Binder design against a bacterial CENP-V/GFA domain-containing protein

A phenylalanine on a target strand lies in the thick of this site, facing a helix of a 74-residue minibinder. The target is a bacterial CENP-V/GFA domain-containing protein. All structures and binding outcomes here are computed estimates, and none has been measured.

Target: MTLKTHSGSCHCGAVRFTADVDIAEGTIKCNCSSCTKARSWLLFVPADRFHLVTDSASQATYQWTPPGRIEPTIQFHFCKICGIRTPGRGELQAMGGAFYAVQVPLLDDIDPEELAAAPTQYVDGRHDRFDQQPSDIRFL

Starting binder: GYNYEDSDMYMMFVAYIIWKKIRKIAKAAKKGGNAEEAVRELLEMIKKLLEELSEKEAEKVIRIVERFLKELLN

Predicted starting complex, target first:
């Protein structure tokens, strides 16, 4: 139940980072179309707990403007070589400014027993209902 | 993206943080410890969110808080 510095990487190694994480605080999954296609299994860290080790030029960026907004909210990153989704970046001042969305499987040194014990939260982003669990979580 | 009505990572991030803070309150309360500070931290964050977000988004924040409080009580 303490923050630990974890190392993460894409498959080919061109993107590497560190993140300070307490995995026991849990992770989150979502069934929206973006999360479904990316197989999102995320945790979020503030920017001062995230450090890109490799050159940012190894990543490409994807953005779109969600319904009801006038501009993109998140920069979604992926490795230019192997295509793996790498940590995305957003900003929200009420929550301390910049933050990163980290795909849990990219963390190379997580203790499997700690991960297995960590709670997983589910949200129904497909219906824009973050206040409820999806009706079907079997494939998340 | 095929399904545009469902792609709002801000609300996913907000839900994640609210969930974690509510669990922190429950943990402190179970130990008979001082849950007051954890409650104050959550309320201050909610206040800031309600000031920064649109009315529609603020309504989502309140529902998210309600969900995770209910999950603790059940």
């Amino acid at each position: 139940m303490t923050l630990k510095t974890h190392s993460g990487s894409c498959h080919c190694g061109a993107v590497r980072f560190t993140a300070d994480v307490d995995i026991a605080e849990g992770t989150i999954k979502c069934n929206c179309s973006s999360c479904t296609k990316a197989r999102s299994w995320l945790l979020f860290v503030p920017a001062d707990r995230f450090h890109l080790v490799t050159d940012s030029a190894s990543q490409a960026t994807y953005q779109w403007t969600p319904p009801g907004r006038i501009e993109p909210t998140i920069q979604f990153h992926f490795c230019k070589i192997c295509g793996i989704r790498t940590p995305g970046r957003g900003e929200l001042q009420a929550m301390g400014g910049a933050f990163y969305a980290v795909q849990v499987p990219l963390l190379d040194d997580i203790d499997p027993e700690e991960l297995a014990a960590a709670p997983t939260q589910y949200v129904d982003g497909r219906h824009d209902r973050f206040d409820q669990q999806p009706s079907d979580i079997r494939f998340l | 993206g095929y399904n545009y009505e469902d792609s709002d990572m801000y609300m996913m991030f907000v839900a994640y943080i609210i969930w974690k803070k509510i669990r922190k309150i429950a943990k402190a309360a179970k130990k008979g410890g001082n849950a007051e500070e954890a409650v104050r931290e959550l309320l201050e964050m909610i206040k800031k969110l309600l000031e920064e977000l649109s009315e529609k988004e603020a309504e989502k924040v309140i529902r998210i808080v309600e969900r995770f409080l209910k999950e603790l009580l059940n």

That phenylalanine is the target's F44. Each step mutates the template, meaning the best design so far, and is compared with it. Mutations always belong to the binder, and the residues they contact belong to the target.

Step 1. What does Y10D/E57A, in helices 1 and 3, do?

Prediction: Expected binding is about the same, so the template stays. Binder Y10 lies against the target's R69, T73, I74, E91 and F99. D10 touches T73 and L92 and forms a salt bridge with R69, while A57 loses its own bridge to that arginine. One charge pair may be replacing the other.

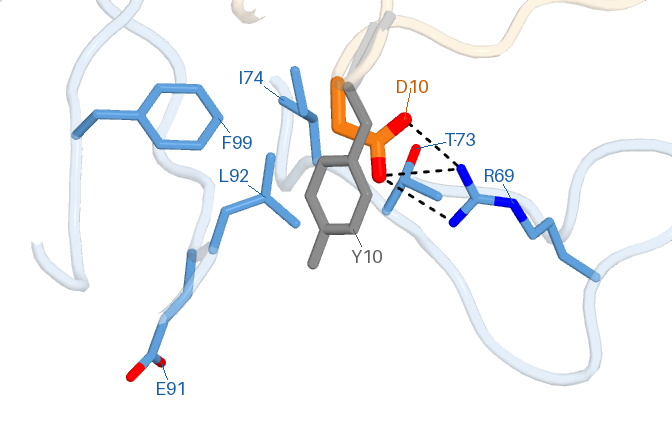
Y10D with target R69, T73, I74, E91, L92 and F99, showing the old side chain in gray, the new in orange and target residues in blue. Only one of the repeated predictions is pictured each time, with dashes for its possible hydrogen bonds; a bond that most other predictions lack is treated as absent in the text.

Step 2. How does G1V, at the binder's N-terminus, fare?

Prediction: It is a comparable predicted binder and is not kept. Glycine only grazes the target's Y62, and valine finds no lasting partner.

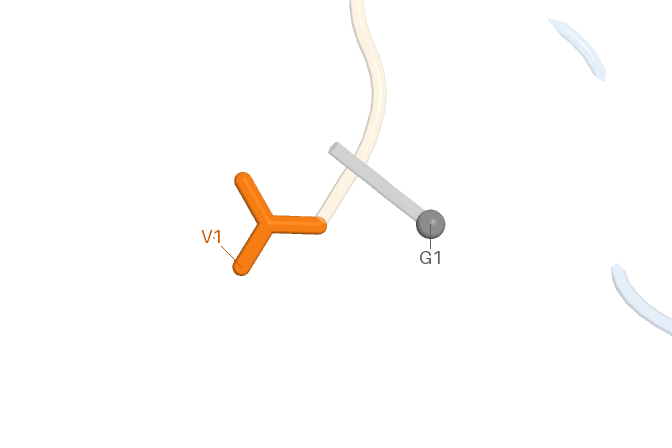
G1V, with the old binder overlaid on the new pose and no target residue near enough to draw.

Step 3. What follows from Y10W/K20G, both in helix 1?

Prediction: Binding is expected to change little, and the template stands. W10 covers much of the tyrosine's patch and adds a hydrogen bond to the backbone of target T73. G20 gives up the salt bridge to target E25. Either both mutations matter little or they offset each other.

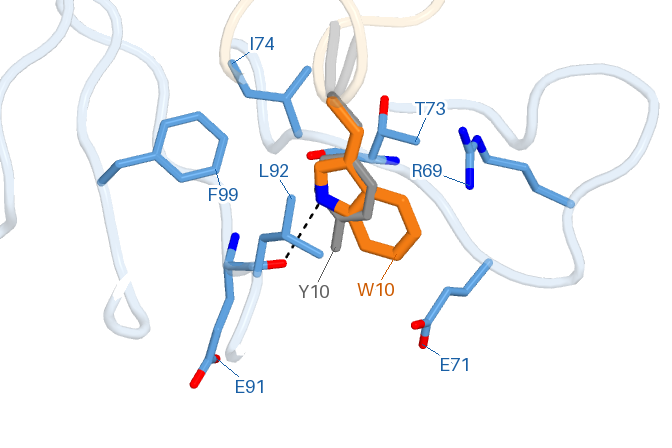
Y10W with target R69, T73, I74, E91, L92 and F99.

Step 4. What is the effect of F13A in helix 1?

Prediction: This design is expected to be a stronger binder and becomes the template. Binder F13 meets the target's F44, L92, M95 and F99, whereas alanine retains only the two phenylalanines. Binder Y10 and V14 now reach L92, although Y10 leaves I74 and E91. The ring probably crowds this hydrophobic patch, and a methyl group may let the helix settle better.

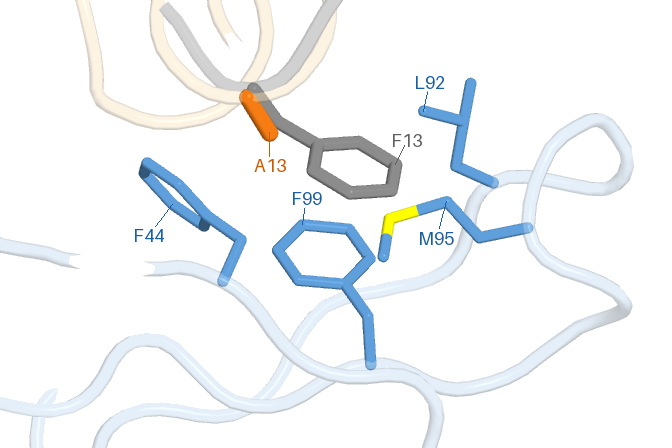
F13A with target F44, L92, M95 and F99.

Step 5. How does E5G, in the N-terminal loop, compare?

Prediction: Predicted binding holds level, and the mutation is dropped. Binder E5 rests against target R126 and H127, while glycine instead hydrogen-bonds to S33 through its backbone. The glutamate side chain seems dispensable.

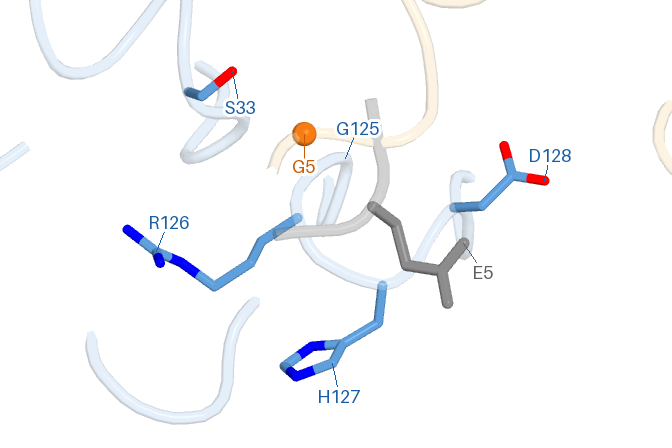
E5G with target S33, R126 and H127.

Step 6. What happens with Y16L/E71S, in helices 1 and 3?

Prediction: The result is a poorer predicted binder and is discarded. Binder Y16 lies along target T27, I28, L43 and F44 and hydrogen-bonds to the G26 backbone. Leucine keeps much of the packing but loses L43 and, having no hydroxyl, the bond. S71 loses the glutamate's hydrogen bond to Q121, and binder W19 slips off G26 and P119. Either mutation could be responsible.

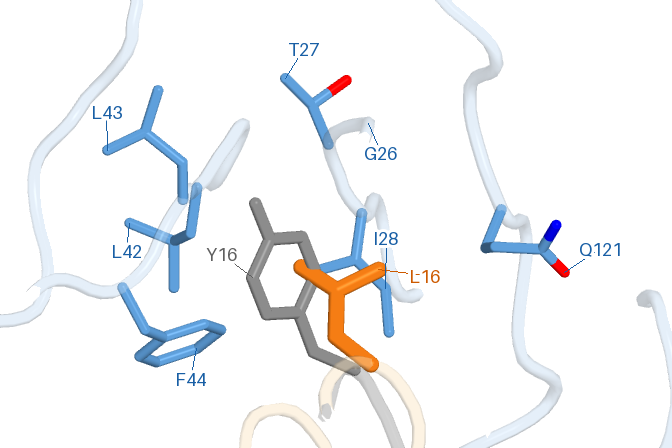
Y16L with target G26, T27, I28, L43, F44 and Q121.

Step 7. What comes of Y4L/D8Q in the N-terminal loop?

Prediction: The pair makes a similar predicted binder, so the template remains. L4 exchanges target S33 and R126 for W64. Q8 touches C32, giving up the aspartate's salt bridge with R69 and hydrogen bond to T73. The loop appears able to swap partners at little cost.

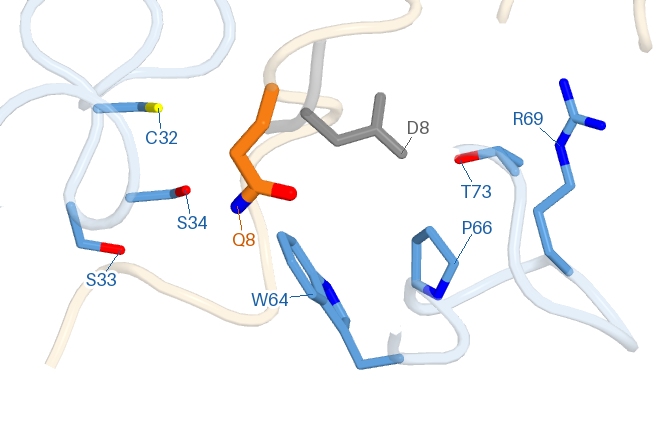
D8Q with target C32, W64, R69 and T73.

Step 8. How does L49E/E71N, in helices 2 and 3, turn out?

Prediction: It is expected to be a much weaker binder and is set aside. Binder L49 touches target A94. E49 hydrogen-bonds to the backbone of Q93 and A94, but binder E52 loses its bond to Q93 and its contact with L92. N71 fails to hold Q121. A second carboxylate beside this partly hydrophobic loop may be costly, though its effect cannot be separated from that of E71N.

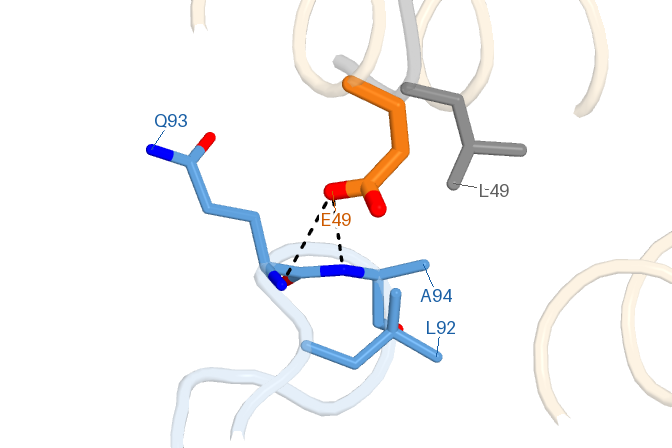
L49E with target L92, Q93 and A94.

Step 9. Where does Y16K/K60L, in helices 1 and 3, lead?

Prediction: It gives a far poorer predicted binder, and the template is retained. K16 hydrogen-bonds to the backbone of target E25 and G26 but loses L43. L60 touches D128 and F130 without the lysine's salt bridge to D128. A charge beside target I28 and F44 may be unfavorable, and both replacements of Y16 remove an aromatic ring, but neither is tested alone.

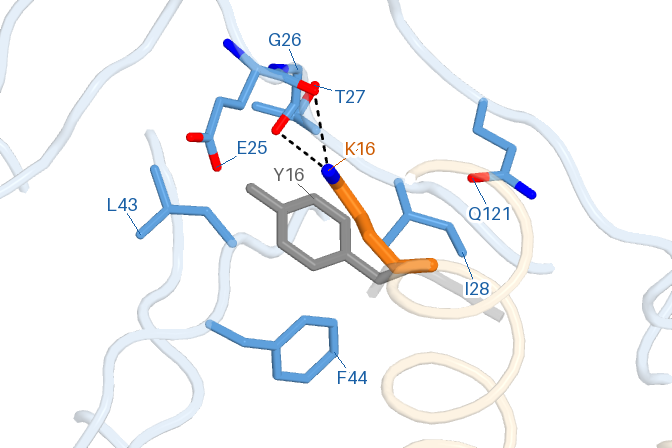
Y16K with target E25, G26, I28, L43 and F44.

Step 10. What does Y2F do near the N-terminus?

Prediction: Expected binding barely moves, and the mutation is left out. The tyrosine's contact with target R126 disappears, which suggests it contributes little.

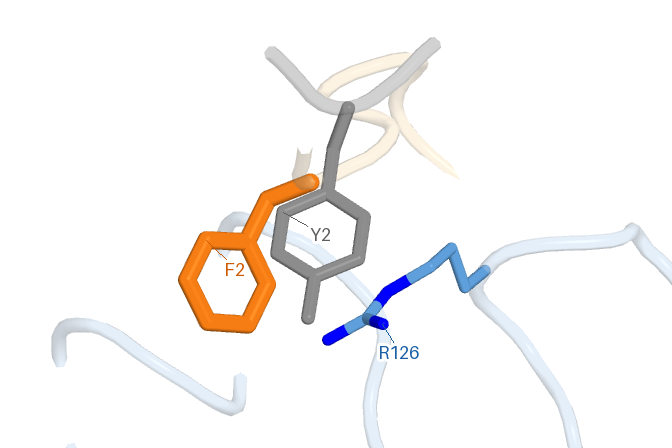
Y2F with target R126.

Step 11. How does K48R in helix 2 perform?

Prediction: It is an equivalent predicted binder and is not adopted. Arginine keeps the charge but loses the lysine's contact with target A94, apparently a minor one.

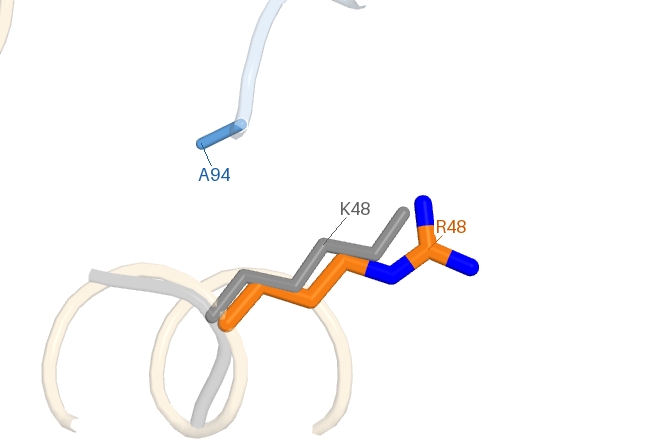
K48R with target A94.

Step 12. What results from E5D/S7E in the N-terminal loop?

Prediction: No real change in binding is expected, so the template stays. Binder E5 and S7 touch the target's R126, H127 and G125. After mutation, E7 forms a salt bridge with R69, but both new carboxylates sit near the acidic D128. Attraction and repulsion may cancel.

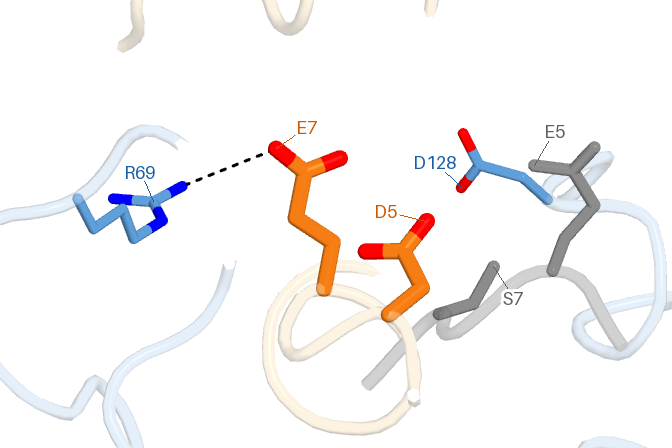
E5D/S7E with target R69 and D128, the old binder overlaid on the new pose.

Step 13. And Y4D, in the same loop?

Prediction: Predicted binding is again about even, and Y4 is retained. Aspartate leaves target S33 and R126 and just brushes P67. Binder D6 and S7 gain hydrogen bonds to the backbone of S33 and G125, perhaps compensating.

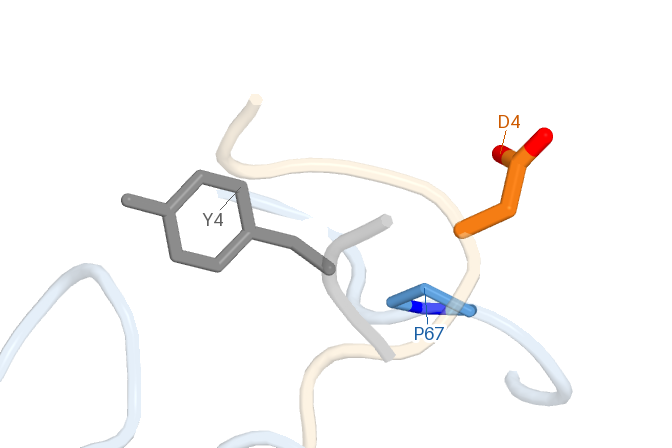
Y4D with target P67, the old binder overlaid on the new pose.

Step 14. What is the outcome of M12I in helix 1?

Prediction: The design is expected to bind about as well and is not carried forward. Isoleucine loses the methionine's contacts with target K29 and L42 but keeps I28, C30, F44 and F130. Either hydrophobic side chain seems to fill this space adequately.

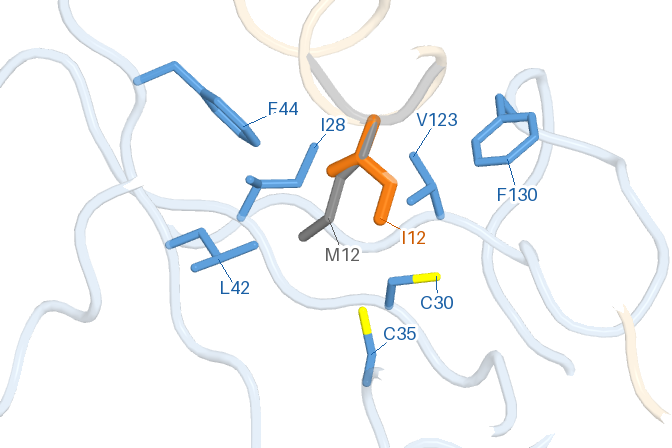
M12I with target I28, C30, L42, F44 and F130.

Step 15. How does M9Y in helix 1 fare?

Prediction: It is a similar predicted binder, leaving the template unchanged. Tyrosine keeps target L42, I74 and F76, loses F44, reaches C35 and A101, and hydrogen-bonds to S40 and R85. The contacts do not explain why these additions bring no gain.

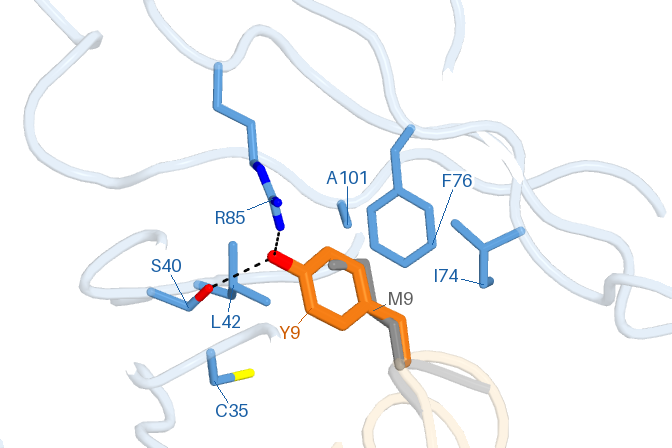
M9Y with target C35, S40, L42, I74, F76, R85 and A101.

Step 16. What does Y10I/F68Y, in helices 1 and 3, do?

Prediction: This is a better predicted binder and becomes the template. Binder Y10 touches target T73 and L92, while I10 nestles against T73, I74 and F99. Y68 keeps the phenylalanine's contact with Q121 and adds a hydrogen bond. The backbone of binder A15 also bonds to Q121, while binder R67 lets go of it and R63 loses its salt bridge to D131. Snugger packing, the new hydroxyl or both could account for the gain.

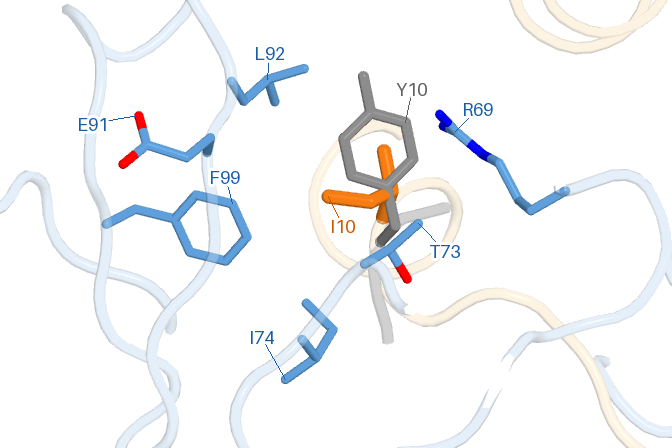
Y10I with target T73, I74, L92 and F99.

Step 17. What happens with K27N/E52R, in helices 1 and 2?

Prediction: A weaker binder is expected, so the template stands. Binder E52 lies against target L92 and Q93 and hydrogen-bonds to the backbone of Q93 and A94. Arginine cannot accept hydrogen bonds as a carboxylate does, and it only skims Q93. Position 27 goes from no lasting contact to grazing target M1, making E52R the likelier cause, though it is not isolated.

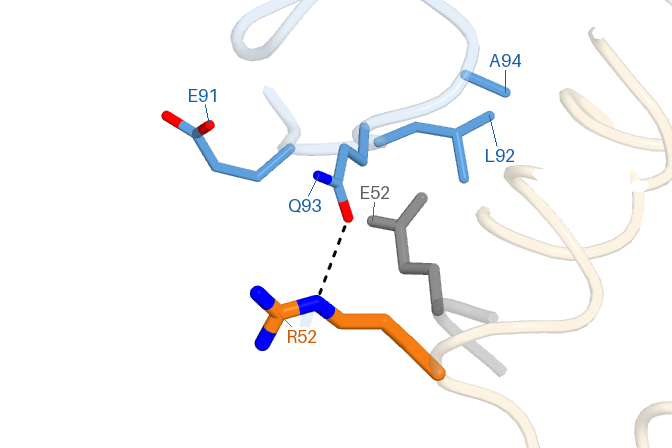
E52R with target L92, Q93 and A94.

The best design overall comes from step 16 and carries Y10I/F13A/F68Y. It is a far better predicted binder than the starting design, and its interface is modelled with confidence.

Final binder: GYNYEDSDMIMMAVAYIIWKKIRKIAKAAKKGGNAEEAVRELLEMIKKLLEELSEKEAEKVIRIVERYLKELLN

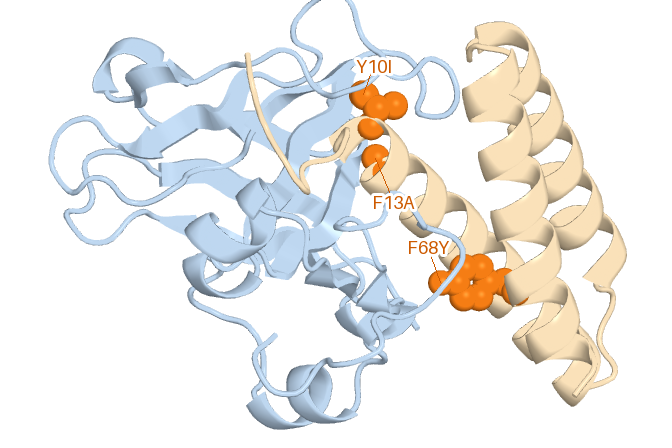
The final complex, with the target in pale blue, the binder in pale orange and side chains that differ from the start as orange spheres.

The predictions favor a hydrophobic face on binder helix 1 across the target's I28, F44, I74, F99 and F130. Position 9 accepts methionine or tyrosine, and position 12 methionine or isoleucine. Position 13 does better with alanine than phenylalanine, the only gain traced to a single mutation. Isoleucine at 10 is favored together with tyrosine at 68, which hydrogen-bonds to target Q121.

Around that core, the predictions favor keeping binder Y16 against the target's G26 to I28 stretch, and L49 and E52 against its L92 to A94 loop. Binder K60, paired with target D128, and E71 also seem worth retaining, although E71 has no steady partner in the final model. Leucine or lysine at 16, glutamate at 49 and arginine at 52 are best avoided, with the caution that each is tested only alongside another mutation. The N-terminal loop tolerates varied changes but offers no predicted gain.